Target, a sensor of an ECF-type sigma factor from Chitinophagaceae: MTKKLLFISLFLLSVFFGTAQPGKVNKTEAIRIAFITRQLNLTPQESQKFWPVYNVYIDELKQVRKSHDEVDDEILFEETILQVRKKYRVEFKKILADDGRVNRTFTVERSFREMLRKELENRKKARQQANRYQ

Starting design, a 73-residue minibinder: SRLRRRIAELLEMMDEEFDDMEEEMEEYIERIRRSNRGRGGSSDADVDKVYDFFVEMFLEEFSDLMLLAFLDD

Folding the sequences together gives this model.
Amino acid sequence: MTKKLLFISLFLLSVFFGTAQPGKVNKTEAIRIAFITRQLNLTPQESQKFWPVYNVYIDELKQVRKSHDEVDDEILFEETILQVRKKYRVEFKKILADDGRVNRTFTVERSFREMLRKELENRKKARQQANRYQ
Amino acid sequence: SRLRRRIAELLEMMDEEFDDMEEEMEEYIERIRRSNRGRGGSSDADVDKVYDFFVEMFLEEFSDLMLLAFLDD
């Protein structure tokens, strides 16, 4: 237990200070954290409470996915995911107290991915236009 | 409008990562073109496929995000 907590603490510190981890992985995680923090308009106080709970929520979803790979029962998988989300909706409500932001918590990962994909599509389009200009 | 400005700031923070990915892609395309020199070259469709491939590799560096994106559908 204490070794795992120590590793988690060192990892989080390295994300904020950028000293002990491979730069690309740490930079990506920091940008994701900044995006989600801004998307939910978290105060510093909310952020300190939110992130430990959100990380546990993510870990539980990963565990559900791992169990699904072993059993291959799609309905059980979907039901289990829903139960995890209902459980953490209660926990997020205690921190955020705003139903709008609680609801957005369940879509922020998709929003981040879509923001990146849209920007890369815009860059692709600009590159294609520059090539045709020739 | 306020949300677009916040997003633009994050995208500017990502500019170097986007540029690095695109530079690696262009080097890859250039090597393919040099290997196939004078023999029909790469089409625009082939370049688009290479770009789409690099985009998916870039997004996979956010592997935790890809896992959760499937769950959010």
């Amino acid at each position: 237990m204490t070794k795992k907590l120590l590793f988690i603490s060192l990892f989080l510190l390295s994300v904020f200070f950028g000293t002990a981890q491979p730069g690309k992985v740490n930079k990506t995680e920091a940008i994701r954290i900044a995006f989600i923090t801004r998307q939910l308009n978290l105060t510093p106080q909310e952020s300190q409470k939110f992130w430990p709970v959100y990380n546990v929520y993510i870990d539980e979803l990963k565990q559900v996915r791992k169990s699904h790979d072993e059993v291959d029962d799609e309905i059980l998988f979907e039901e289990t995911i829903l139960q995890v989300r209902k459980k953490y909706r209660v926990e997020f409500k205690k921190i955020l107290a705003d139903d709008g932001r609680v609801n957005r918590t369940f879509t922020v990962e998709r929003s981040f991915r879509e923001m990146l994909r849209k920007e890369l599509e815009n860059r692709k389009k600009a590159r294609q236009q520059a090539n045709r200009y020739q | 409008s306020r949300l677009r400005r916040r997003i633009a700031e994050l995208l500017e923070m990502m500019d170097e990562e986007f540029d690095d990915m695109e530079e690696e892609m262009e080097e890859y395309i250039e090597r393919i073109r040099r290997s196939n020199r004078g023999r029909g070259g790469s089409s625009d469709a082939d370049v688009d496929k290479v770009y789409d491939f690099f985009v998916e590799m870039f997004l996979e560096e956010f592997s935790d995000l890809m896992l959760l994106a499937f769950l959010d559908d």

The site is helical, with nonpolar side chains (Ile31, Phe35, Met115, Leu116, Leu120) set among many arginines and lysines. The binder meets it with two helices and a C-terminal loop. All structures and binding outcomes here are computed, not measured.

## Candidate 1

What happens when binder leucine 11 goes to tyrosine and phenylalanine 18 to arginine?

Prediction: The modelled interface deteriorates relative to the starting design, which is the current lead. Binder Leu11 rests against target Met115 and Glu119, and binder Phe18 against target Leu116, Glu119, Leu120 and Arg123. The candidate cannot be placed reliably, so its contacts are unknown, but a positive charge probably fits poorly among leucines and beside another arginine.

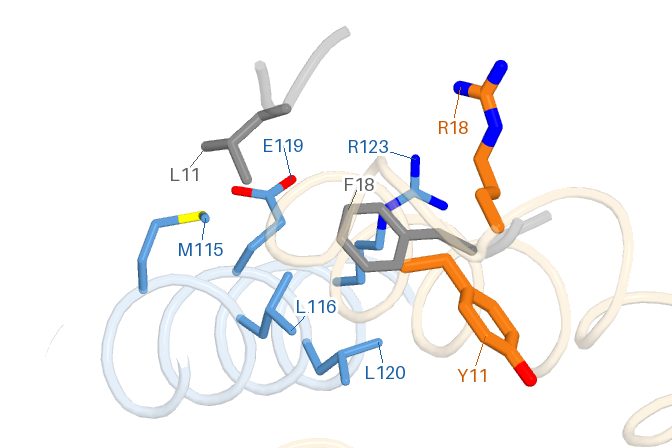
Phenylalanine 18 to arginine and leucine 11 to tyrosine, overlaid on the earlier pose, with old side chains gray, new ones orange, and target Met115, Leu116, Glu119, Leu120 and Arg123 blue. The close-ups each come from a single predicted structure, whose polar contacts are dashed; some don't hold up in repeat predictions, and the text doesn't count them.

## Candidate 2

What about changing binder glutamate 22 to aspartate and aspartate 73 to histidine?

Prediction: Predicted binding is weaker. Binder Glu22 forms a salt bridge with target Arg123, while binder Asp73 has no stable partner. The shorter aspartate may not reach as well, though the new geometry is uncertain.

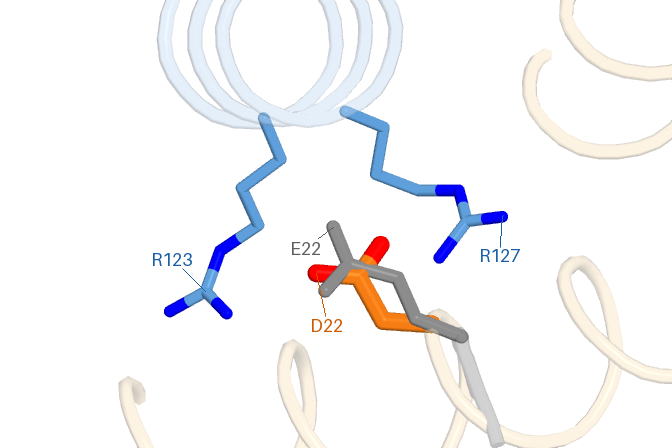
Glutamate 22 to aspartate, with target Arg123 and Arg127.

## Candidate 3

How does the binder fare with leucine 10 to phenylalanine, leucine 11 to glutamate and phenylalanine 62 to leucine?

Prediction: It scores below the current lead. All three original residues make nonpolar contacts: Leu10 with target Ala34, Phe35 and Arg38, Leu11 with target Met115 and Glu119, and Phe62 with target Thr28, Phe112 and Leu116. No dependable structure emerges to show which change matters.

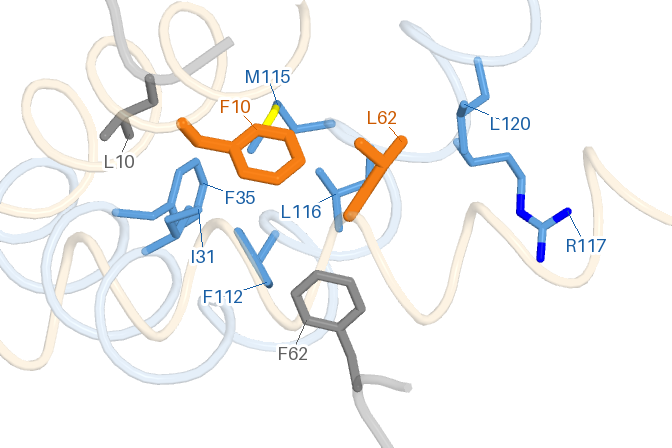
Leucine 10 to phenylalanine and phenylalanine 62 to leucine, overlaid on the earlier pose near target Ile31, Phe35, Phe112 and Leu116.

## Candidate 4

What does binder leucine 10 to phenylalanine do alone?

Prediction: It is predicted to impair binding. In this sequence, the rigid ring may not fit where leucine meets target Ala34, Phe35 and Arg38, but the placement is too doubtful to confirm that.

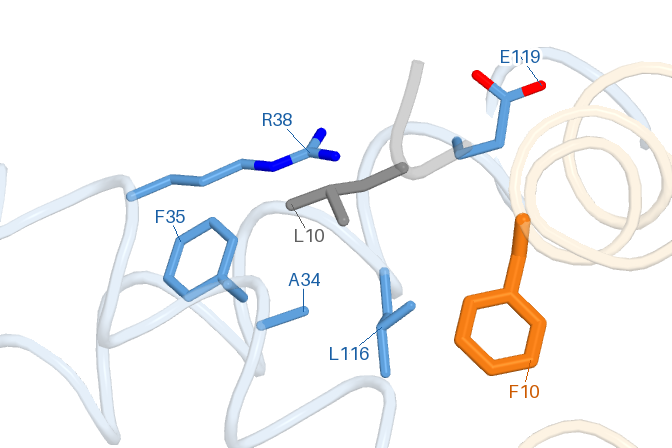
Leucine 10 to phenylalanine, overlaid on the earlier pose near target Ala34, Phe35 and Arg38.

## Candidate 5

What follows from binder leucine 10 to valine, glutamate 22 to lysine and valine 55 to glutamate?

Prediction: The modelled interface deteriorates, and its arrangement becomes unclear. Valine offers less surface to the target's Phe35 patch, lysine puts a like charge where glutamate pairs with target Arg123, and Glu55 replaces a nonpolar neighbour of target Leu120. Any of these could contribute.

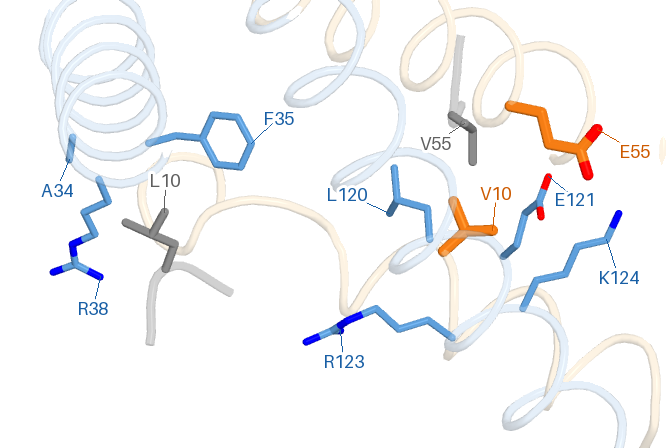
Leucine 10 to valine and valine 55 to glutamate, overlaid on the earlier pose near target Phe35, Arg38, Leu120 and Glu121.

## Candidate 6

What if binder glutamate 16 goes to isoleucine and leucine 65 to valine?

Prediction: This pair scores below the current lead. Isoleucine cannot keep Glu16's salt bridge to target Lys27, whereas binder Leu65 only grazes target Glu109. The lost charge is a plausible cause, but the new contacts are unresolved.

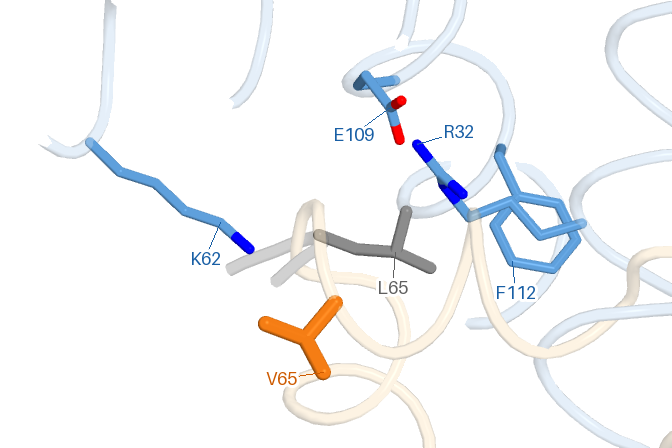
Leucine 65 to valine, overlaid on the earlier pose near target Arg32, Lys62, Glu109 and Phe112.

## Candidate 7

What is the effect of aspartate 64 to leucine in the binder's loop?

Prediction: Predicted binding weakens. Binder Asp64 pairs with target Lys62, which an uncharged leucine cannot do. Although the candidate's position is uncertain, this single change suggests that the acid is useful.

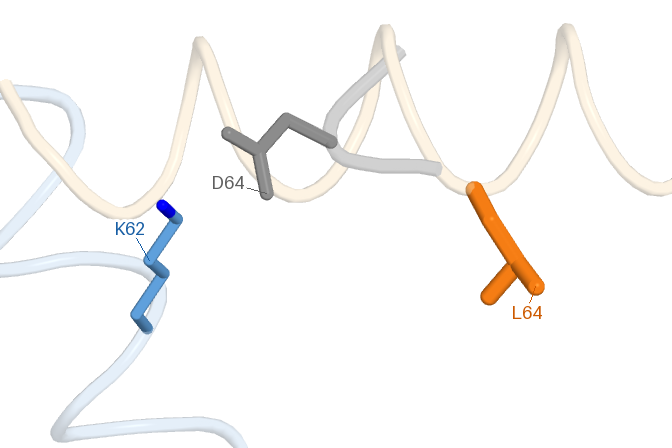
Aspartate 64 to leucine, overlaid on the earlier pose beside target Lys62.

## Candidate 8

And alanine 69 to methionine, further along that loop?

Prediction: The change is predicted to impair binding. Binder Ala69 only brushes target Arg113, and methionine has no trustworthy placement, so the contacts do not explain the result.

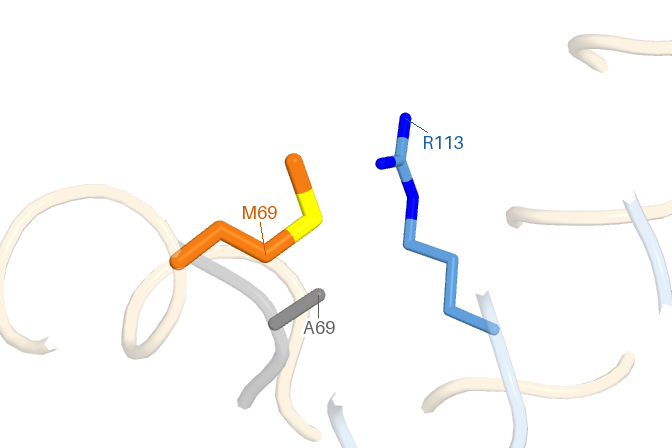
Alanine 69 to methionine, with target Arg113.

## Candidate 9

What comes of binder glutamate 17 to glycine, aspartate 48 to histidine and valine 55 to leucine?

Prediction: The candidate scores below the current lead. Binder Glu17 lies against target Lys27, Asp48 touches target Lys124 and hydrogen-bonds to Gln128, and Val55 meets target Leu120. The replacements cannot be located with confidence; they may disturb these contacts, and glycine may also loosen the first helix.

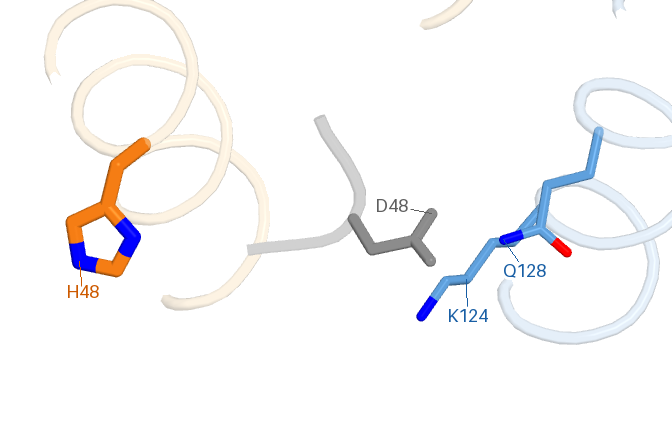
Aspartate 48 to histidine, overlaid on the earlier pose near target Lys124 and Gln128.

## Candidate 10

How do binder leucine 10 to phenylalanine, glutamate 17 to leucine and glutamate 26 to glutamine perform together?

Prediction: The modelled interface deteriorates, leaving no clear binding geometry. Phe10 is already unfavorable alone in this sequence. In addition, Leu17 removes an acid beside target Lys27, and neutral Gln26 cannot keep the salt bridge to target Arg127.

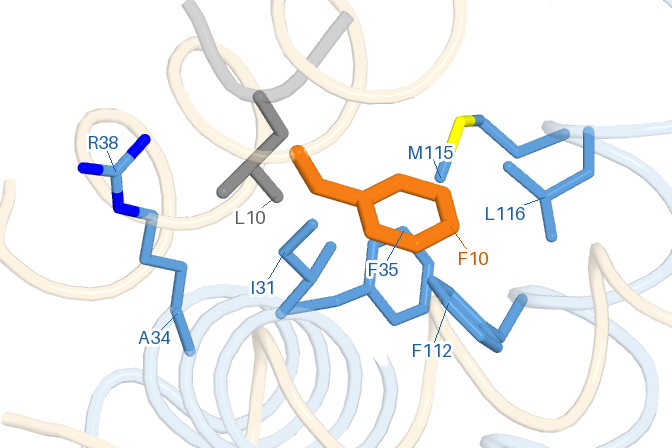
Leucine 10 to phenylalanine, overlaid on the earlier pose near target Ile31, Ala34, Phe35 and Arg38.

## Candidate 11

What happens with binder phenylalanine 18 to leucine?

Prediction: Predicted binding is weaker. The ring spans target Leu116, Glu119, Leu120 and Arg123, while leucine's contacts remain undetermined. Since leucine is also nonpolar, the ring's size or flat shape probably matters.

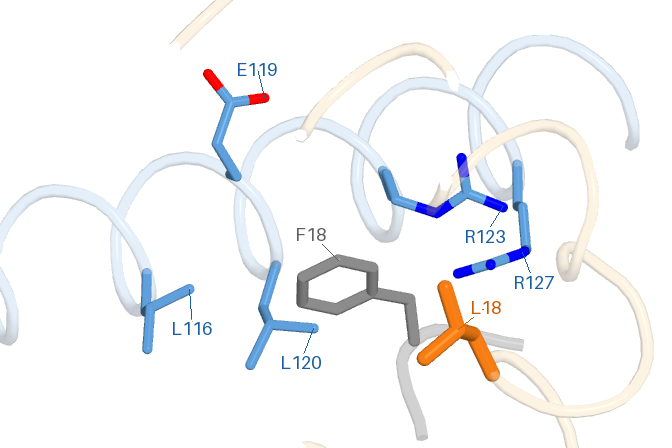
Phenylalanine 18 to leucine, with target Leu116, Glu119, Leu120, Arg123 and Arg127.

## Candidate 12

What does binder leucine 11 to glutamate do by itself?

Prediction: It scores below the current lead. The complex is not modelled reliably, but glutamate would plausibly lose leucine's nonpolar contact with target Met115 and repel target Glu119.

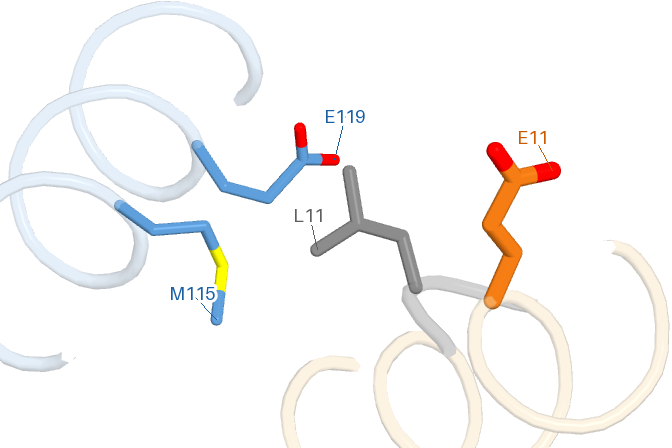
Leucine 11 to glutamate, with target Met115 and Glu119.

## Candidate 13

What if binder glutamate 60 goes to aspartate and alanine 69 to proline?

Prediction: The modelled interface improves, and this candidate becomes the current lead. Binder Glu60 has no lasting partner, whereas Asp60 forms a salt bridge with target Arg113. Pro69 gives up alanine's faint contact with that arginine and makes no steady one of its own. The gain may come from the new bridge, from proline stiffening the loop, or from both.

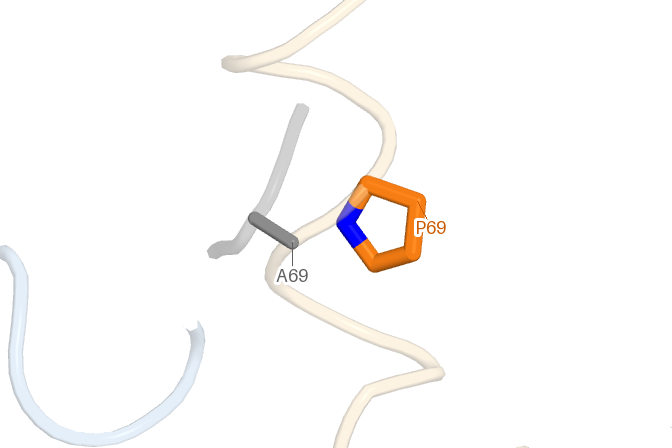
Alanine 69 to proline, with the old binder overlaid on the new pose and no target residue near enough to draw.

## Candidate 14

What follows from binder leucine 11 to isoleucine, aspartate 19 to asparagine and leucine 68 to lysine?

Prediction: The candidate scores far below the current lead, and its placement is unreliable. Isoleucine branches closer to the backbone and may fit target Met115 and Glu119 less well. Asn19 cannot keep the salt bridge to target Arg123, and Lys68 replaces a leucine that now rests on target Glu109. Their separate effects are unknown.

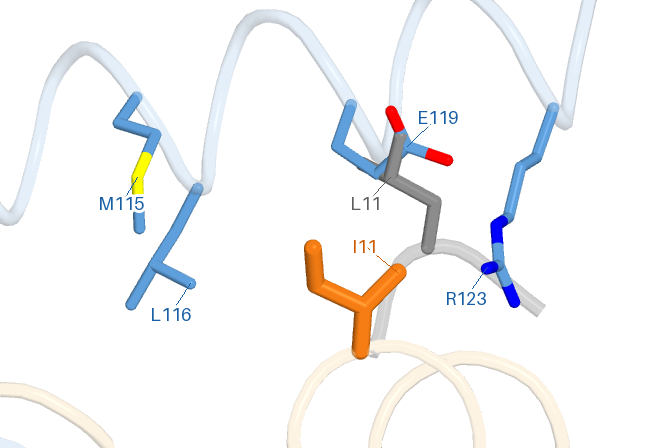
Leucine 11 to isoleucine, with target Met115, Leu116, Glu119 and Arg123.

## Candidate 15

What about binder glutamate 17 to glutamine and leucine 67 to isoleucine?

Prediction: Predicted binding is much weaker. In the current lead, Glu17 forms a salt bridge with target Lys27, and Leu67 nestles against target Leu61, Lys62 and Arg65. The new contacts are unclear, but lost charge or altered shape could make these conservative changes costly.

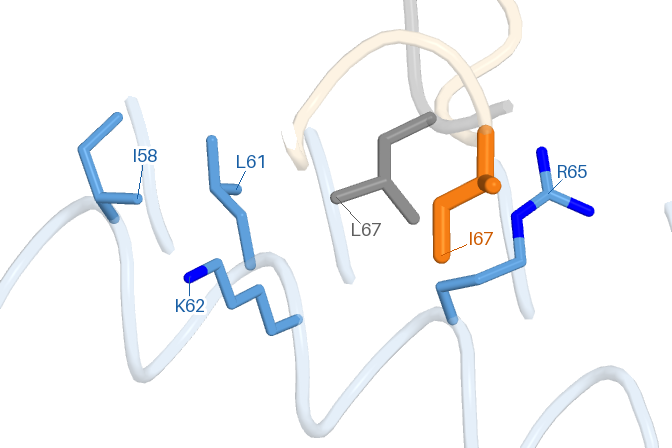
Leucine 67 to isoleucine, with target Ile58, Leu61, Lys62 and Arg65.

## Candidate 16

What is the effect of binder aspartate 15 to serine?

Prediction: The change is predicted to improve binding and is carried forward. Asp15 forms a salt bridge with target Arg123, which serine hardly reaches, so the contacts alone do not explain the gain. With binder Asp19 and Glu22 nearby, perhaps this acid is redundant and crowds the helix with negative charge.

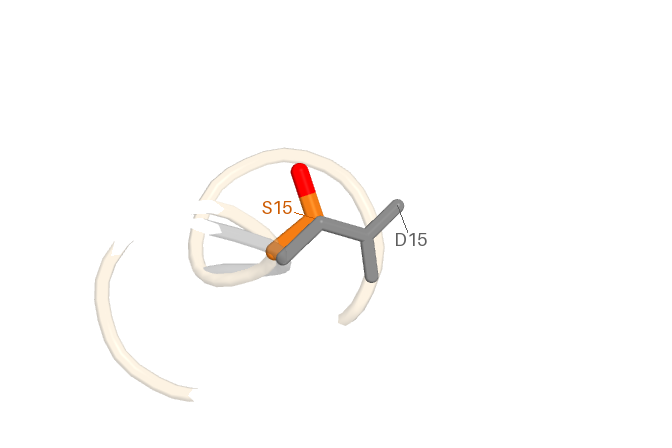
Aspartate 15 to serine, with the old binder overlaid on the new pose and no target residue near enough to draw.

## Candidate 17

How does the binder fare with leucine 10 to phenylalanine and phenylalanine 62 to valine?

Prediction: It scores above the current lead and replaces it. Binder Phe10 keeps leucine's contacts with target Phe35 and Arg38, and trades Ile31 for Ala34 and Met115. Binder Phe62 by now touches only target Thr28, as does Val62. Elsewhere, binder Glu9 gains a salt bridge to target Arg38, and binder Met13 loses a backbone hydrogen bond to target Lys27.

Because Phe10 alone is unfavorable in the starting design, its effect seems to depend on context, whether Val62 or the changes already adopted. Val62 could also supply the gain itself.

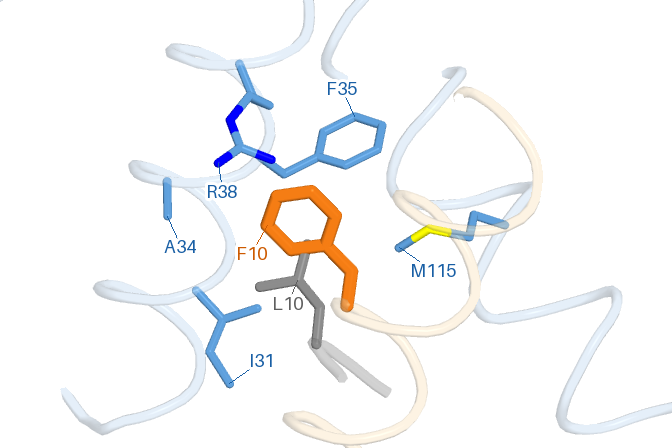
Leucine 10 to phenylalanine, with target Ile31, Ala34, Phe35, Arg38 and Met115.

## Candidate 18

What happens with binder serine 15 to asparagine?

Prediction: Predicted binding is about the same, so the current lead keeps serine. Asparagine turns a marginal contact with target Arg123 into a hydrogen bond, and binder Pro69 comes to rest on target Phe77. The new bond may merely replace one to water.

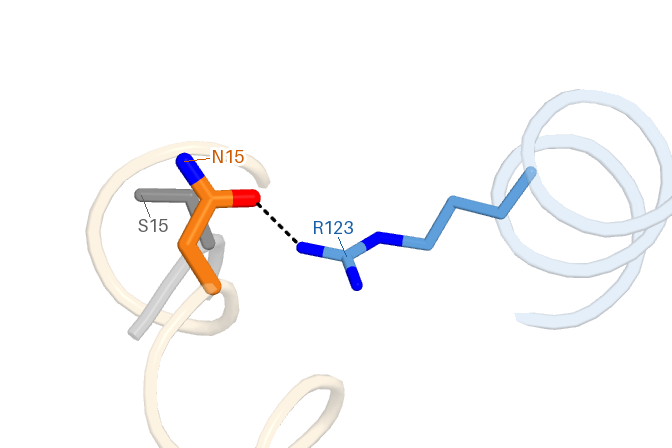
Serine 15 to asparagine, with target Arg123.

## Candidate 19

What comes of binder arginine 6 to tryptophan, phenylalanine 10 to methionine and leucine 71 to tryptophan?

Prediction: The modelled interface improves, and all three changes are kept. Binder Arg6 holds a positive charge close to target Arg38; Trp6 instead covers Ala34, Phe35 and Arg38. Binder Met10 retains target Ala34 and Phe35 and reaches Ile31, giving up Arg38 and Met115. Where binder Leu71 skims target Ile81, Trp71 lies against target Arg113 and makes a backbone hydrogen bond to Arg110.

Binder Met13 and Glu17 gain contacts with target Lys27, and binder Asp64 a backbone hydrogen bond to target Glu109, while the bridge from binder Glu9 disappears. Less repulsion and broader packing are plausible causes, but no change is tested alone.

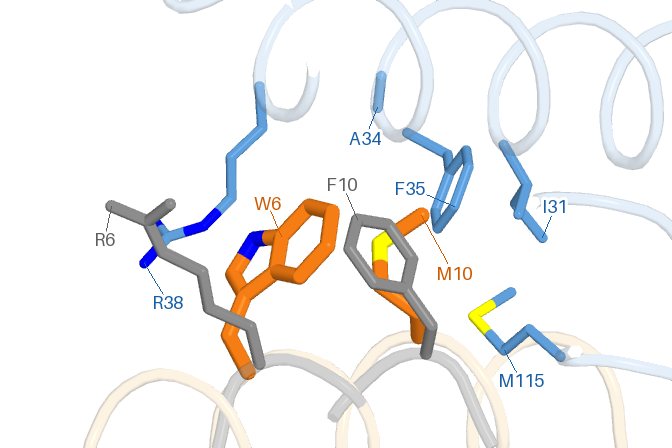
Phenylalanine 10 to methionine and arginine 6 to tryptophan, with target Ile31, Ala34, Phe35, Arg38 and Met115.

## The resulting design

Candidate 19 is the best overall, scoring far above the start with a confidently modelled interface. It carries Trp6, Met10, Ser15, Asp60, Val62, Pro69 and Trp71.

Final sequence: SRLRRWIAEMLEMMSEEFDDMEEEMEEYIERIRRSNRGRGGSSDADVDKVYDFFVEMFLDEVSDLMLLPFWDD

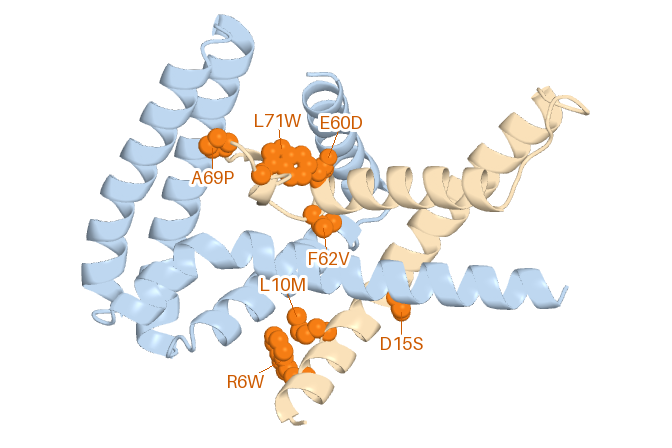
The whole final complex, with the target pale blue, the binder pale orange and side chains that differ from the start as orange spheres.

## What this target wants

The predictions favor a nonpolar face on the binder's first helix. Trp6, Met10 and Met14 cover the target patch around Ile31 and Phe35, while Leu11 and Phe18 meet target Met115, Leu116 and Leu120. Single changes support a nonpolar residue at 11 and an aromatic ring at 18; the choice at 10 appears to depend on context. Binder Val55, Phe58 and Leu59 extend this face from the second helix, and in the loop Leu67 meets target Leu61 and Pro69 meets target Phe77 and Ile81.

Around this core, the predictions favor acids facing the target's positive charges: binder Glu17 with target Lys27, Asp19, Glu22 and Glu26 with target Arg123 or Arg127, Glu56 and Asp60 with target Arg113, and Asp64 with target Arg32. Most of that evidence comes from modelled contacts and combined changes, and not every bridge helps, since position 15 does better with a neutral polar residue.

The predictions argue against putting charge into the nonpolar face, shrinking Phe18 or making Asp64 nonpolar. More tentatively, they also disfavor neutralizing the other paired acids, swapping leucine for isoleucine at 11 or 67, and placing positive side chains beside target Arg38 or Arg123.